# Mutating a minibinder against a DUF1428 domain-containing protein

The target was a DUF1428 domain-containing protein.

Target sequence: MAYVDGFVMVVPKKNVAAYKKIARAASKIWREFGAVDYVECVGDDLNTKFGRPFPKLAKTGPKDTVVFSWIVYASKGARDRINKKVMKDPRIEKMMKNGMPFDPKKMSMGGFKVLVQG

Starting minibinder: MSEVEELLEEMREVRREGPSAEMTTVVELFALYFYVRGRIFKAGGSEADLEELRRLRDEVLDAL

Predicted complex (target, then binder):
């Protein structure tokens, strides 16, 4: 059963370009180790009135944007193995040498079983 | 205790707890590791401090 790691990040608007560079490098590493897909999305049309808008869920400030991203794996077992390999790959640390362009304590993360795939 | 020592101790606490309800996934370890690493680097930590952090990370990872 396909499995997804999902993320919601609070990224200062001034840091989106730095984030994109890191995300591009990270996507290659995850895909190399066998991730089925890797997607990073920056918020665009988030000023919704009905329901709970993403900026409120993420608790962004006025200079922040939301990044919504996910990594798709063939199974939970594959996700666990791939994430362990990625964690130990020295390229991950090297691309973070100038620090993270967002506060990891403000991010949301979790694993999801795919309920429906169209 | 210096800021660097406090940051390393945060990771040691996670290691002592092992795979507990407070650290259950590799993605959580990923986020914590890079948070702590960035703070150590900004506080003027040495390469030896960063190497100790990597060792602690790997010990936690092996327990997950």
């Amino acid at each position: 059963m396909a499995y997804v790691d999902g993320f919601v990040m609070v990224v200062p608007k001034k840091n989106v370009a730095a984030y994109k560079k890191i995300a591009r490098a990270a996507s290659k590493i995850w895909r190399e180790f066998g991730a089925v897909d890797y997607v990073e999305c920056v918020g665009d049309d988030l000023n919704t009135k009905f329901g709970r808008p993403f900026p409120k869920l993420a608790k962004t400030g006025p200079k922040d944007t939301v990044v919504f991203s996910w990594i798709v794996y063939a199974s939970k077992g594959a996700r666990d193995r791939i994430n362990k390999k990625v964690m130990k790959d020295p390229r991950i640390e090297k691309m973070m040498k100038n620090g993270m362009p967002f506060d990891p304590k403000k991010m949301s993360m979790g694993g999801f079983k795919v309920l429906v795939q169209g | 205790m210096s800021e660097v020592e406090e940051l390393l101790e945060e990771m040691r606490e996670v290691r002592r707890e092992g795979p507990s309800a407070e650290m259950t996934t590799v993605v959580e370890l990923f986020a914590l590791y890079f948070y702590v690493r960035g703070r150590i680097f900004k506080a003027g930590g040495s390469e030896a401090d960063l190497e100790e952090l990597r060792r602690l990370r790997d010990e936690v990872l092996d327990a997950l």

All structures and effects on binding were computed predictions, not measurements.

## The aromatic face of helix 2

The first candidate, p.Phe30Trp + p.Tyr33His in binder helix 2, underperformed the starting design in silico. Binder Phe30 had nestled against target Trp30, Met87 and Ile92, whereas the larger indole met Met87, Met96 and Met100. Binder His33 still touched target Met87 but lost the tyrosine's packing and hydrogen bond with Glu93. Either mutation could have been responsible, and neither was kept.

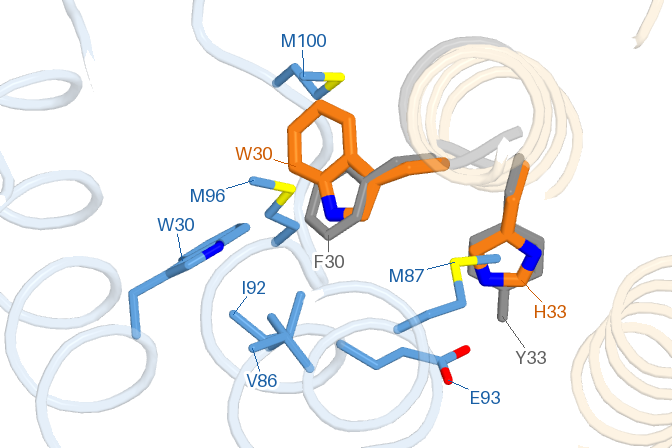
Binder p.Phe30Trp + p.Tyr33His (old side chains gray, new orange) with target residues in blue, including Trp30, Met87, Glu93 and Met96. Here and below, any dashes link polar atoms that lie close in one sampled model; the text goes by what most predictions agree on, which may be fewer bonds.

The predicted effect of p.Tyr33Gln alone was negative. Tyrosine had lain against target Met87 and Glu93, but the glutamine could not be placed reliably. A flexible polar amide was probably a poor substitute for a ring beside methionine.

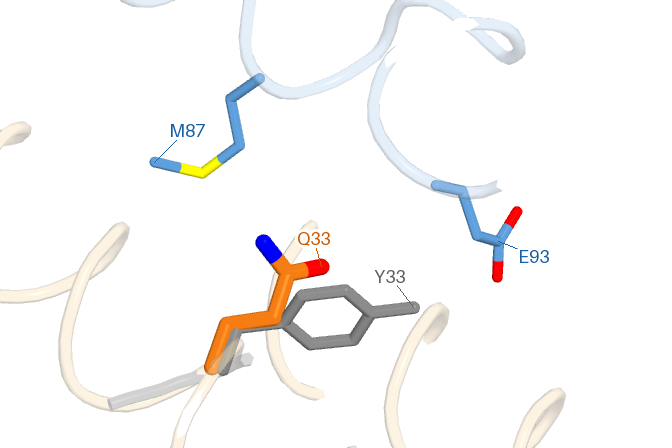
Binder p.Tyr33Gln with target Met87 and Glu93.

Further along helix 2, p.Tyr35Glu was predicted to be deleterious, leaving the starting design as the running best. The ring had rested on target Pro104 and Lys105, while the glutamate's position was uncertain. This suggested that covering the proline and the lysine's hydrocarbon stem mattered more than offering an opposite charge.

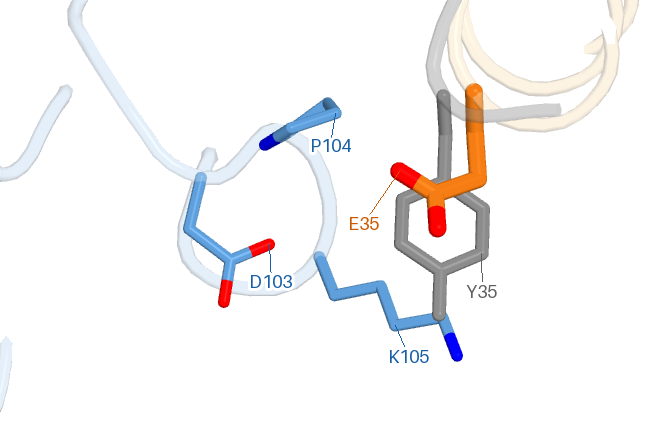
Binder p.Tyr35Glu beside target Asp103, Pro104 and Lys105.

The candidate carrying p.Arg37Phe in helix 2 outperformed the starting design in silico and became the running best. Arginine's salt bridge to target Glu93 gave way to packing against Glu93, Met96 and Lys97, whose long side chains offer a ring considerable nonpolar surface. That burial plausibly outweighed the lost ion pair, although other contacts also shifted: binder Phe30 reached target Val86, and binder Asp62 lost its salt bridge to target Lys88.

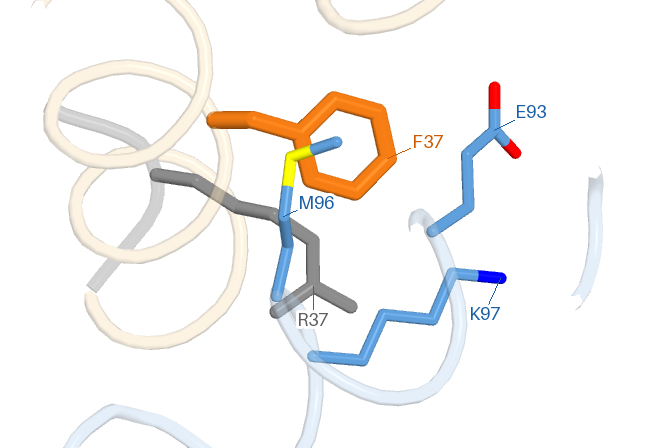
Binder p.Arg37Phe with target Glu93, Met96 and Lys97.

With p.Val36Leu, the design was expected to be a stronger binder, and the mutation was carried forward. Neither side chain at this helix 2 position touched the target consistently, so direct contacts did not explain the result. Leucine favors helices more than valine and may have steadied the binder. Elsewhere, a salt bridge appeared between binder Glu47 and target Lys97.

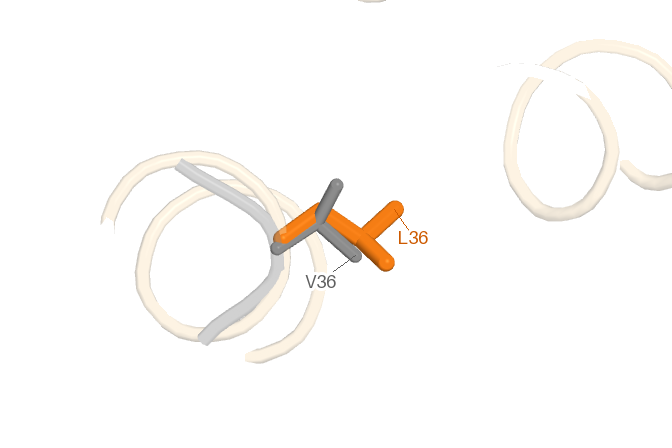
Binder p.Val36Leu, with no target residue near enough to be drawn.

## Around target Lys88 and Lys97

In helix 3, p.Asp58Asn was predicted to be neutral and was not retained. Aspartate formed a salt bridge with target Lys88 in the running best, whereas asparagine only grazed it. The pair apparently contributed little, as is common where water competes for charged groups.

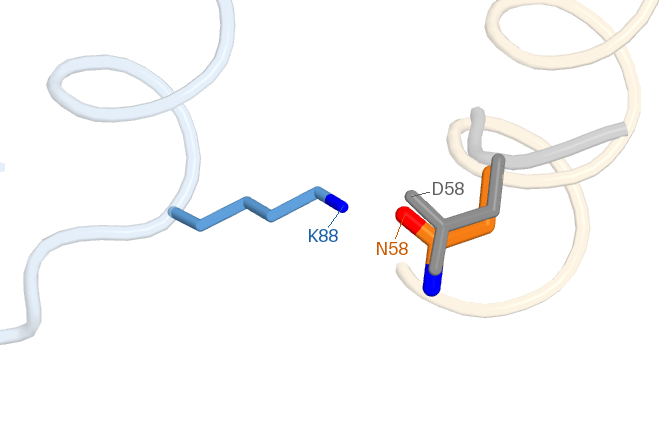
Binder p.Asp58Asn beside target Lys88.

Another helix 3 candidate, p.Glu47Asp, matched the running best in silico and did not replace it. The shorter acid lost the salt bridge to target Lys97 and found no stable alternative. That bridge therefore seemed an unlikely explanation for the earlier gain from binder Leu36.

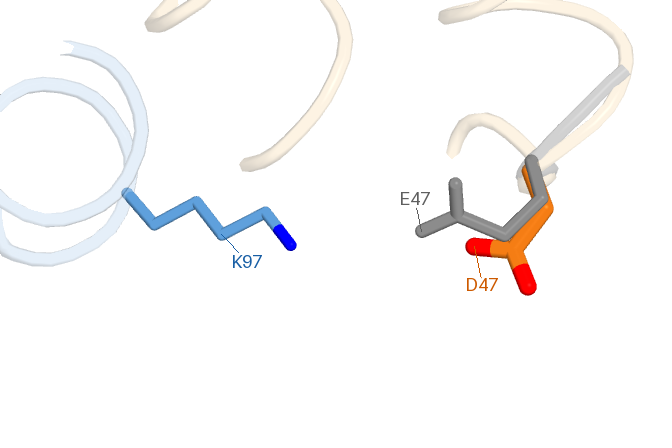
Binder p.Glu47Asp beside target Lys97.

Near the end of helix 2, p.Phe41Arg had a negative predicted effect and was dropped. Arginine lay against target Lys97, as phenylalanine had, and added a hydrogen bond to its backbone. However, binder Phe37 and Glu47 both lost contact with that lysine. Bringing positive charges together may have displaced it, costing more than the hydrogen bond returned.

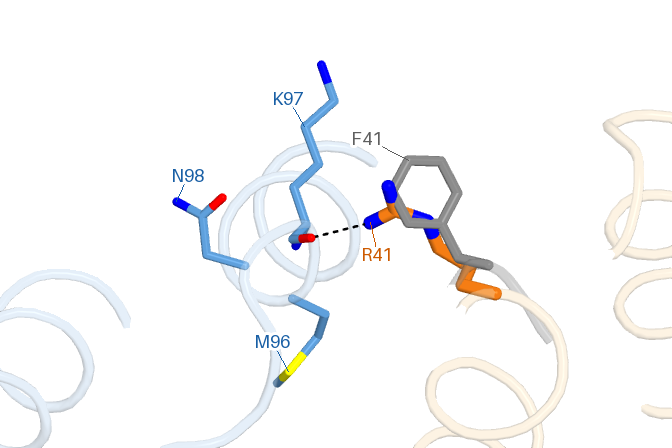
Binder p.Phe41Arg with target Met96, Lys97 and Asn98.

## The helical stretch from target Arg79 to Lys88

The pair p.Thr25Tyr + p.Val26Asp, where a loop enters helix 2, was expected to give a weaker binder and was discarded. Binder residue 25 only brushed target Arg79 in either form. Binder Val26 had fitted against target Asp80, Asn83 and Lys84, while aspartate managed just a glancing contact with Arg79. Lost packing and repulsion from target Asp80 were plausible causes, but the mutations were not tested separately.

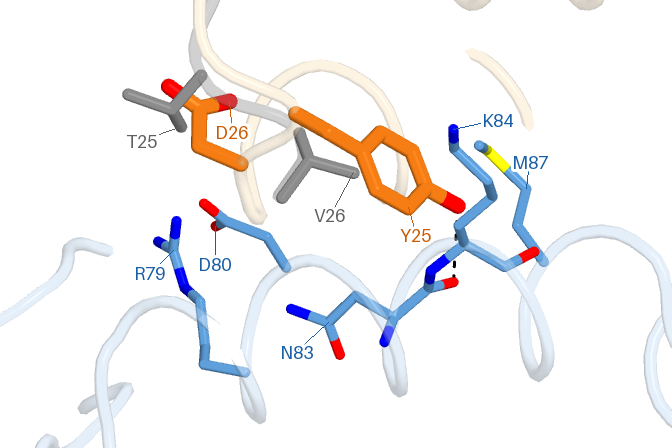
Binder p.Thr25Tyr + p.Val26Asp near target Arg79, Asp80, Asn83 and Lys84.

In helix 3, p.Arg57Met + p.Asp58Gln underperformed in silico by a wide margin and was rejected. Binder Met57 preserved packing with target Met87, and Gln58 replaced the salt bridge to target Lys88 with a hydrogen bond. Meanwhile, binder Tyr33 lost its hold on target Met87 and Glu93, and binder Val27 left target Met109. The neutral result with Asn58 cast suspicion on the loss of Arg57, without isolating it.

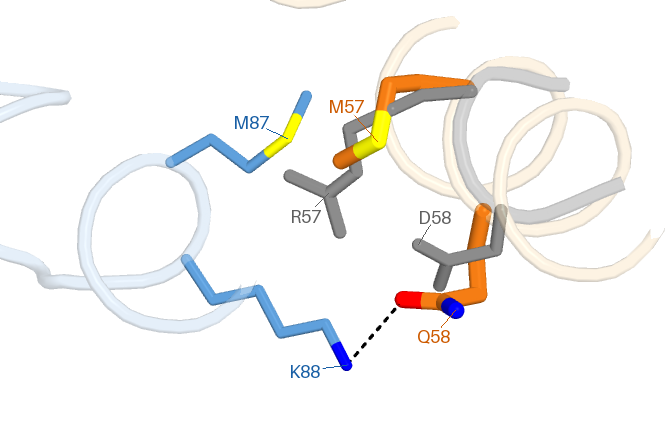
Binder p.Arg57Met + p.Asp58Gln with target Met87 and Lys88.

## The surface from target Met96 to Lys105

The helix 2 combination p.Tyr33Leu + p.Phe34Thr was predicted to be neutral and was not adopted. Binder Leu33 maintained packing with target Met87 and Met96 without the hydrogen bond to Glu93. Binder Thr34 gave up target Ile92, kept Met96 and Met100, and reached Pro104. A backbone hydrogen bond also formed between binder Gly38 and target Met96, so a closer approach may have compensated for the missing rings.

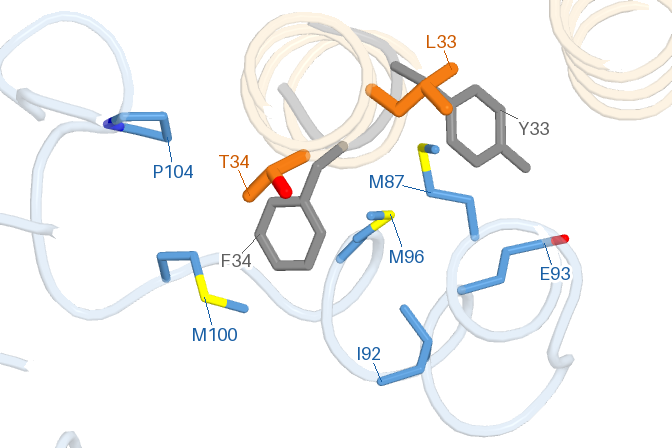
Binder p.Tyr33Leu + p.Phe34Thr near target Met87, Glu93, Met96, Met100 and Pro104.

Also in helix 2, p.Phe34Met + p.Phe41Tyr was predicted to be beneficial, and both mutations entered the running best. Binder Met34 exchanged target Ile92 for Phe102 and Pro104 while retaining Met96 and Met100. Binder Tyr41 kept a ring against target Lys97, and binder Arg57 regained a hydrogen bond to the backbone of target Met87. Flexible methionine may have suited this uneven nonpolar surface, but the gain could not be assigned to either mutation.

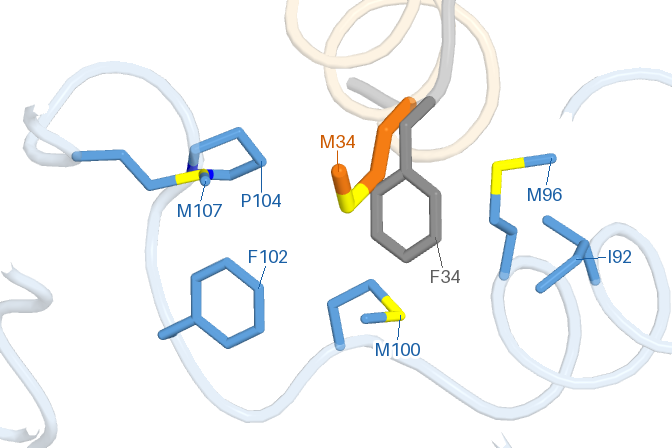
Binder p.Phe34Met among target Ile92, Met96, Met100, Phe102 and Pro104.

The candidate with p.Met34Val was expected to bind about as well as the running best, so methionine stayed. Valine touched only target Met96, giving up Met100, Phe102 and Pro104, while binder Ala31 recovered contact with target Met109. Methionine's longer reach thus appeared dispensable.

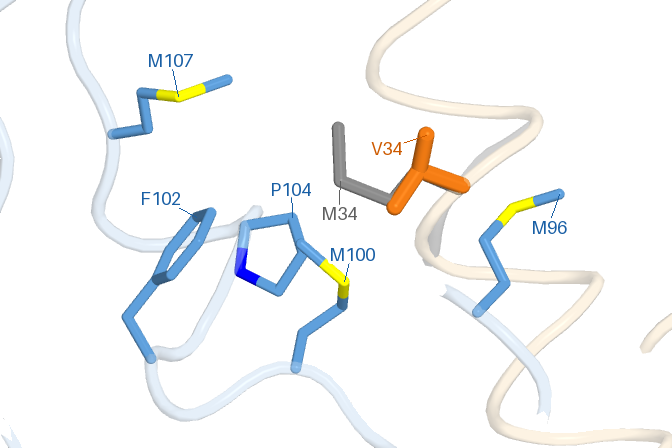
Binder p.Met34Val with target Met96, Met100, Phe102 and Pro104.

Spanning helices 2 and 3, p.Tyr35Gln + p.Arg57Glu had a strongly negative predicted effect and was set aside. Binder Tyr35 had covered target Pro104 and Lys105, and binder Arg57 had packed against and hydrogen-bonded to target Met87. Neither replacement had a well-defined position. Glutamine lacks the ring and glutamate cannot donate arginine's hydrogen bond, so both sites may have suffered.

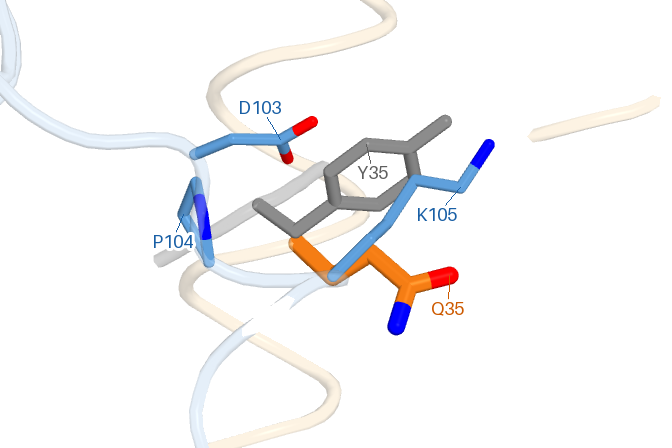
Binder p.Tyr35Gln beside target Asp103, Pro104 and Lys105.

Within helix 2, p.Gly38Pro performed on a par with the running best in silico and was not kept. Glycine had no persistent target contact, whereas proline leaned on target Met96. Binder Met34, however, lost target Met100 and Phe102. Proline's tendency to distort helices may have offset any benefit from the new packing.

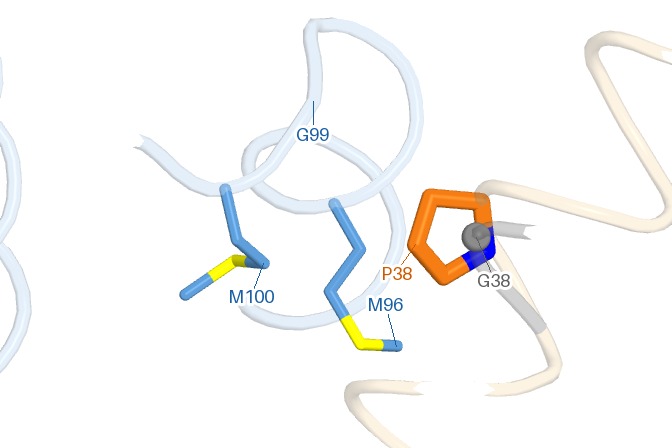
Binder p.Gly38Pro with target Met96, Gly99 and Met100.

## Around target Met87 and Asn83

The helix 2 mutation p.Phe30Tyr was expected to give a much weaker binder, and phenylalanine was retained. The ring still met target Trp30, Met87 and Ile92 but lost Val86, and binder Tyr33 parted from target Met87. The added hydroxyl was probably costly to bury in this hydrophobic pocket, or too bulky to fit without disturbing its neighbors.

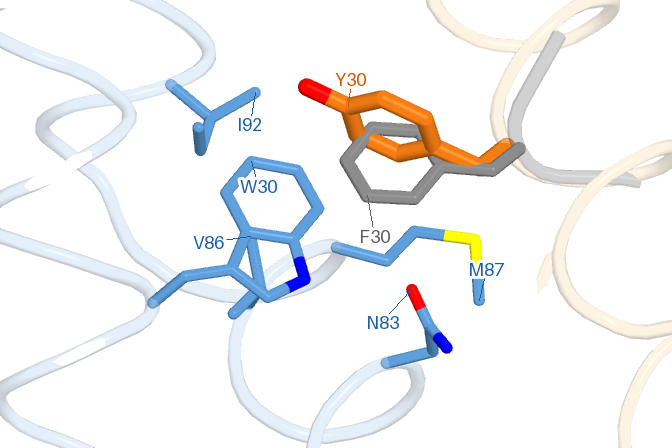
Binder p.Phe30Tyr among target Trp30, Asn83, Val86, Met87 and Ile92.

One helical turn away, the predicted effect of p.Tyr33Phe was neutral, and the running best stood. Tyrosine had contacted target Met87 and Met96, whereas phenylalanine settled against Glu93. Together with the Leu33 and Gln33 candidates, this suggested that nonpolar bulk mattered more here than the hydroxyl.

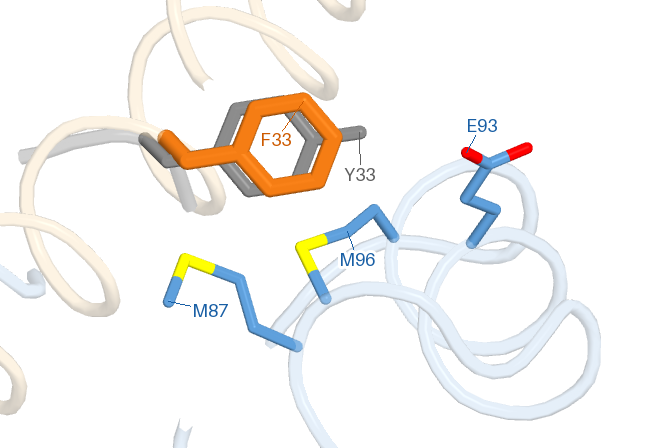
Binder p.Tyr33Phe with target Met87, Glu93 and Met96.

At the start of helix 2, p.Val26Tyr underperformed in silico and was not carried forward. Valine had sat against target Arg79, Asp80 and Asn83, while tyrosine met Asp80 and Lys84. Binder Tyr33 also lost target Met87, hinting that the large ring altered how the helix was seated.

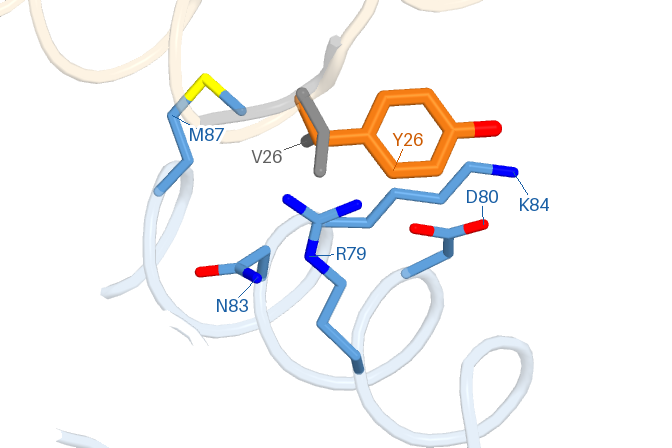
Binder p.Val26Tyr near target Arg79, Asp80, Asn83 and Lys84.

## The interface as a whole

The best design carried p.Phe34Met + p.Val36Leu + p.Arg37Phe + p.Phe41Tyr. It far outperformed the starting design in silico, and its interface was predicted with confidence.

Final sequence: MSEVEELLEEMREVRREGPSAEMTTVVELFALYMYLFGRIYKAGGSEADLEELRRLRDEVLDAL

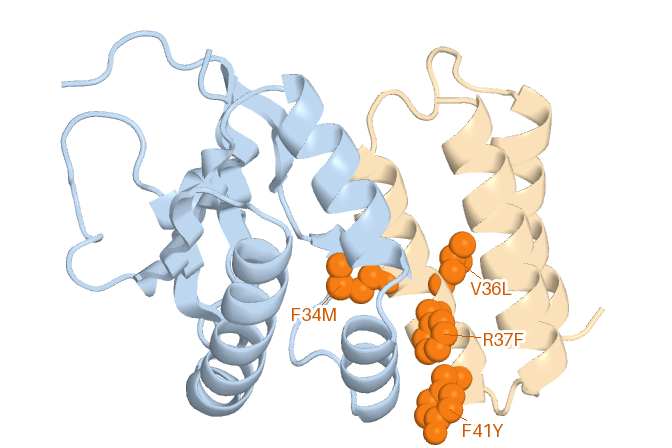
The final complex, with the target pale blue, the binder pale orange and side chains that differ from the start as orange spheres.

The predictions favored a largely nonpolar face on binder helix 2, laid across the target's methionine-rich surface. They called for phenylalanine at binder position 30 in the pocket of target Trp30, Val86, Met87 and Ile92, tyrosine at 35 over target Pro104 and Lys105, and phenylalanine at 37 against target Glu93, Met96 and Lys97. They also favored a compact valine at binder position 26, leucine at 36 despite its lack of steady contact, and an uncharged ring at 41. Position 33 accepted several largely nonpolar side chains, and position 34 tolerated a range of sizes.

On binder helix 3, Arg57 beside target Met87 appeared worth preserving, although it was only changed alongside other mutations. The salt bridges from binder Glu47 and Asp58 each seemed expendable. The binder changes to avoid, according to the predictions, were a hydroxyl on the ring at 30, glutamine at 33, glutamate at 35, arginine at 37 or 41, and a bulky ring, or probably an acid, at 26.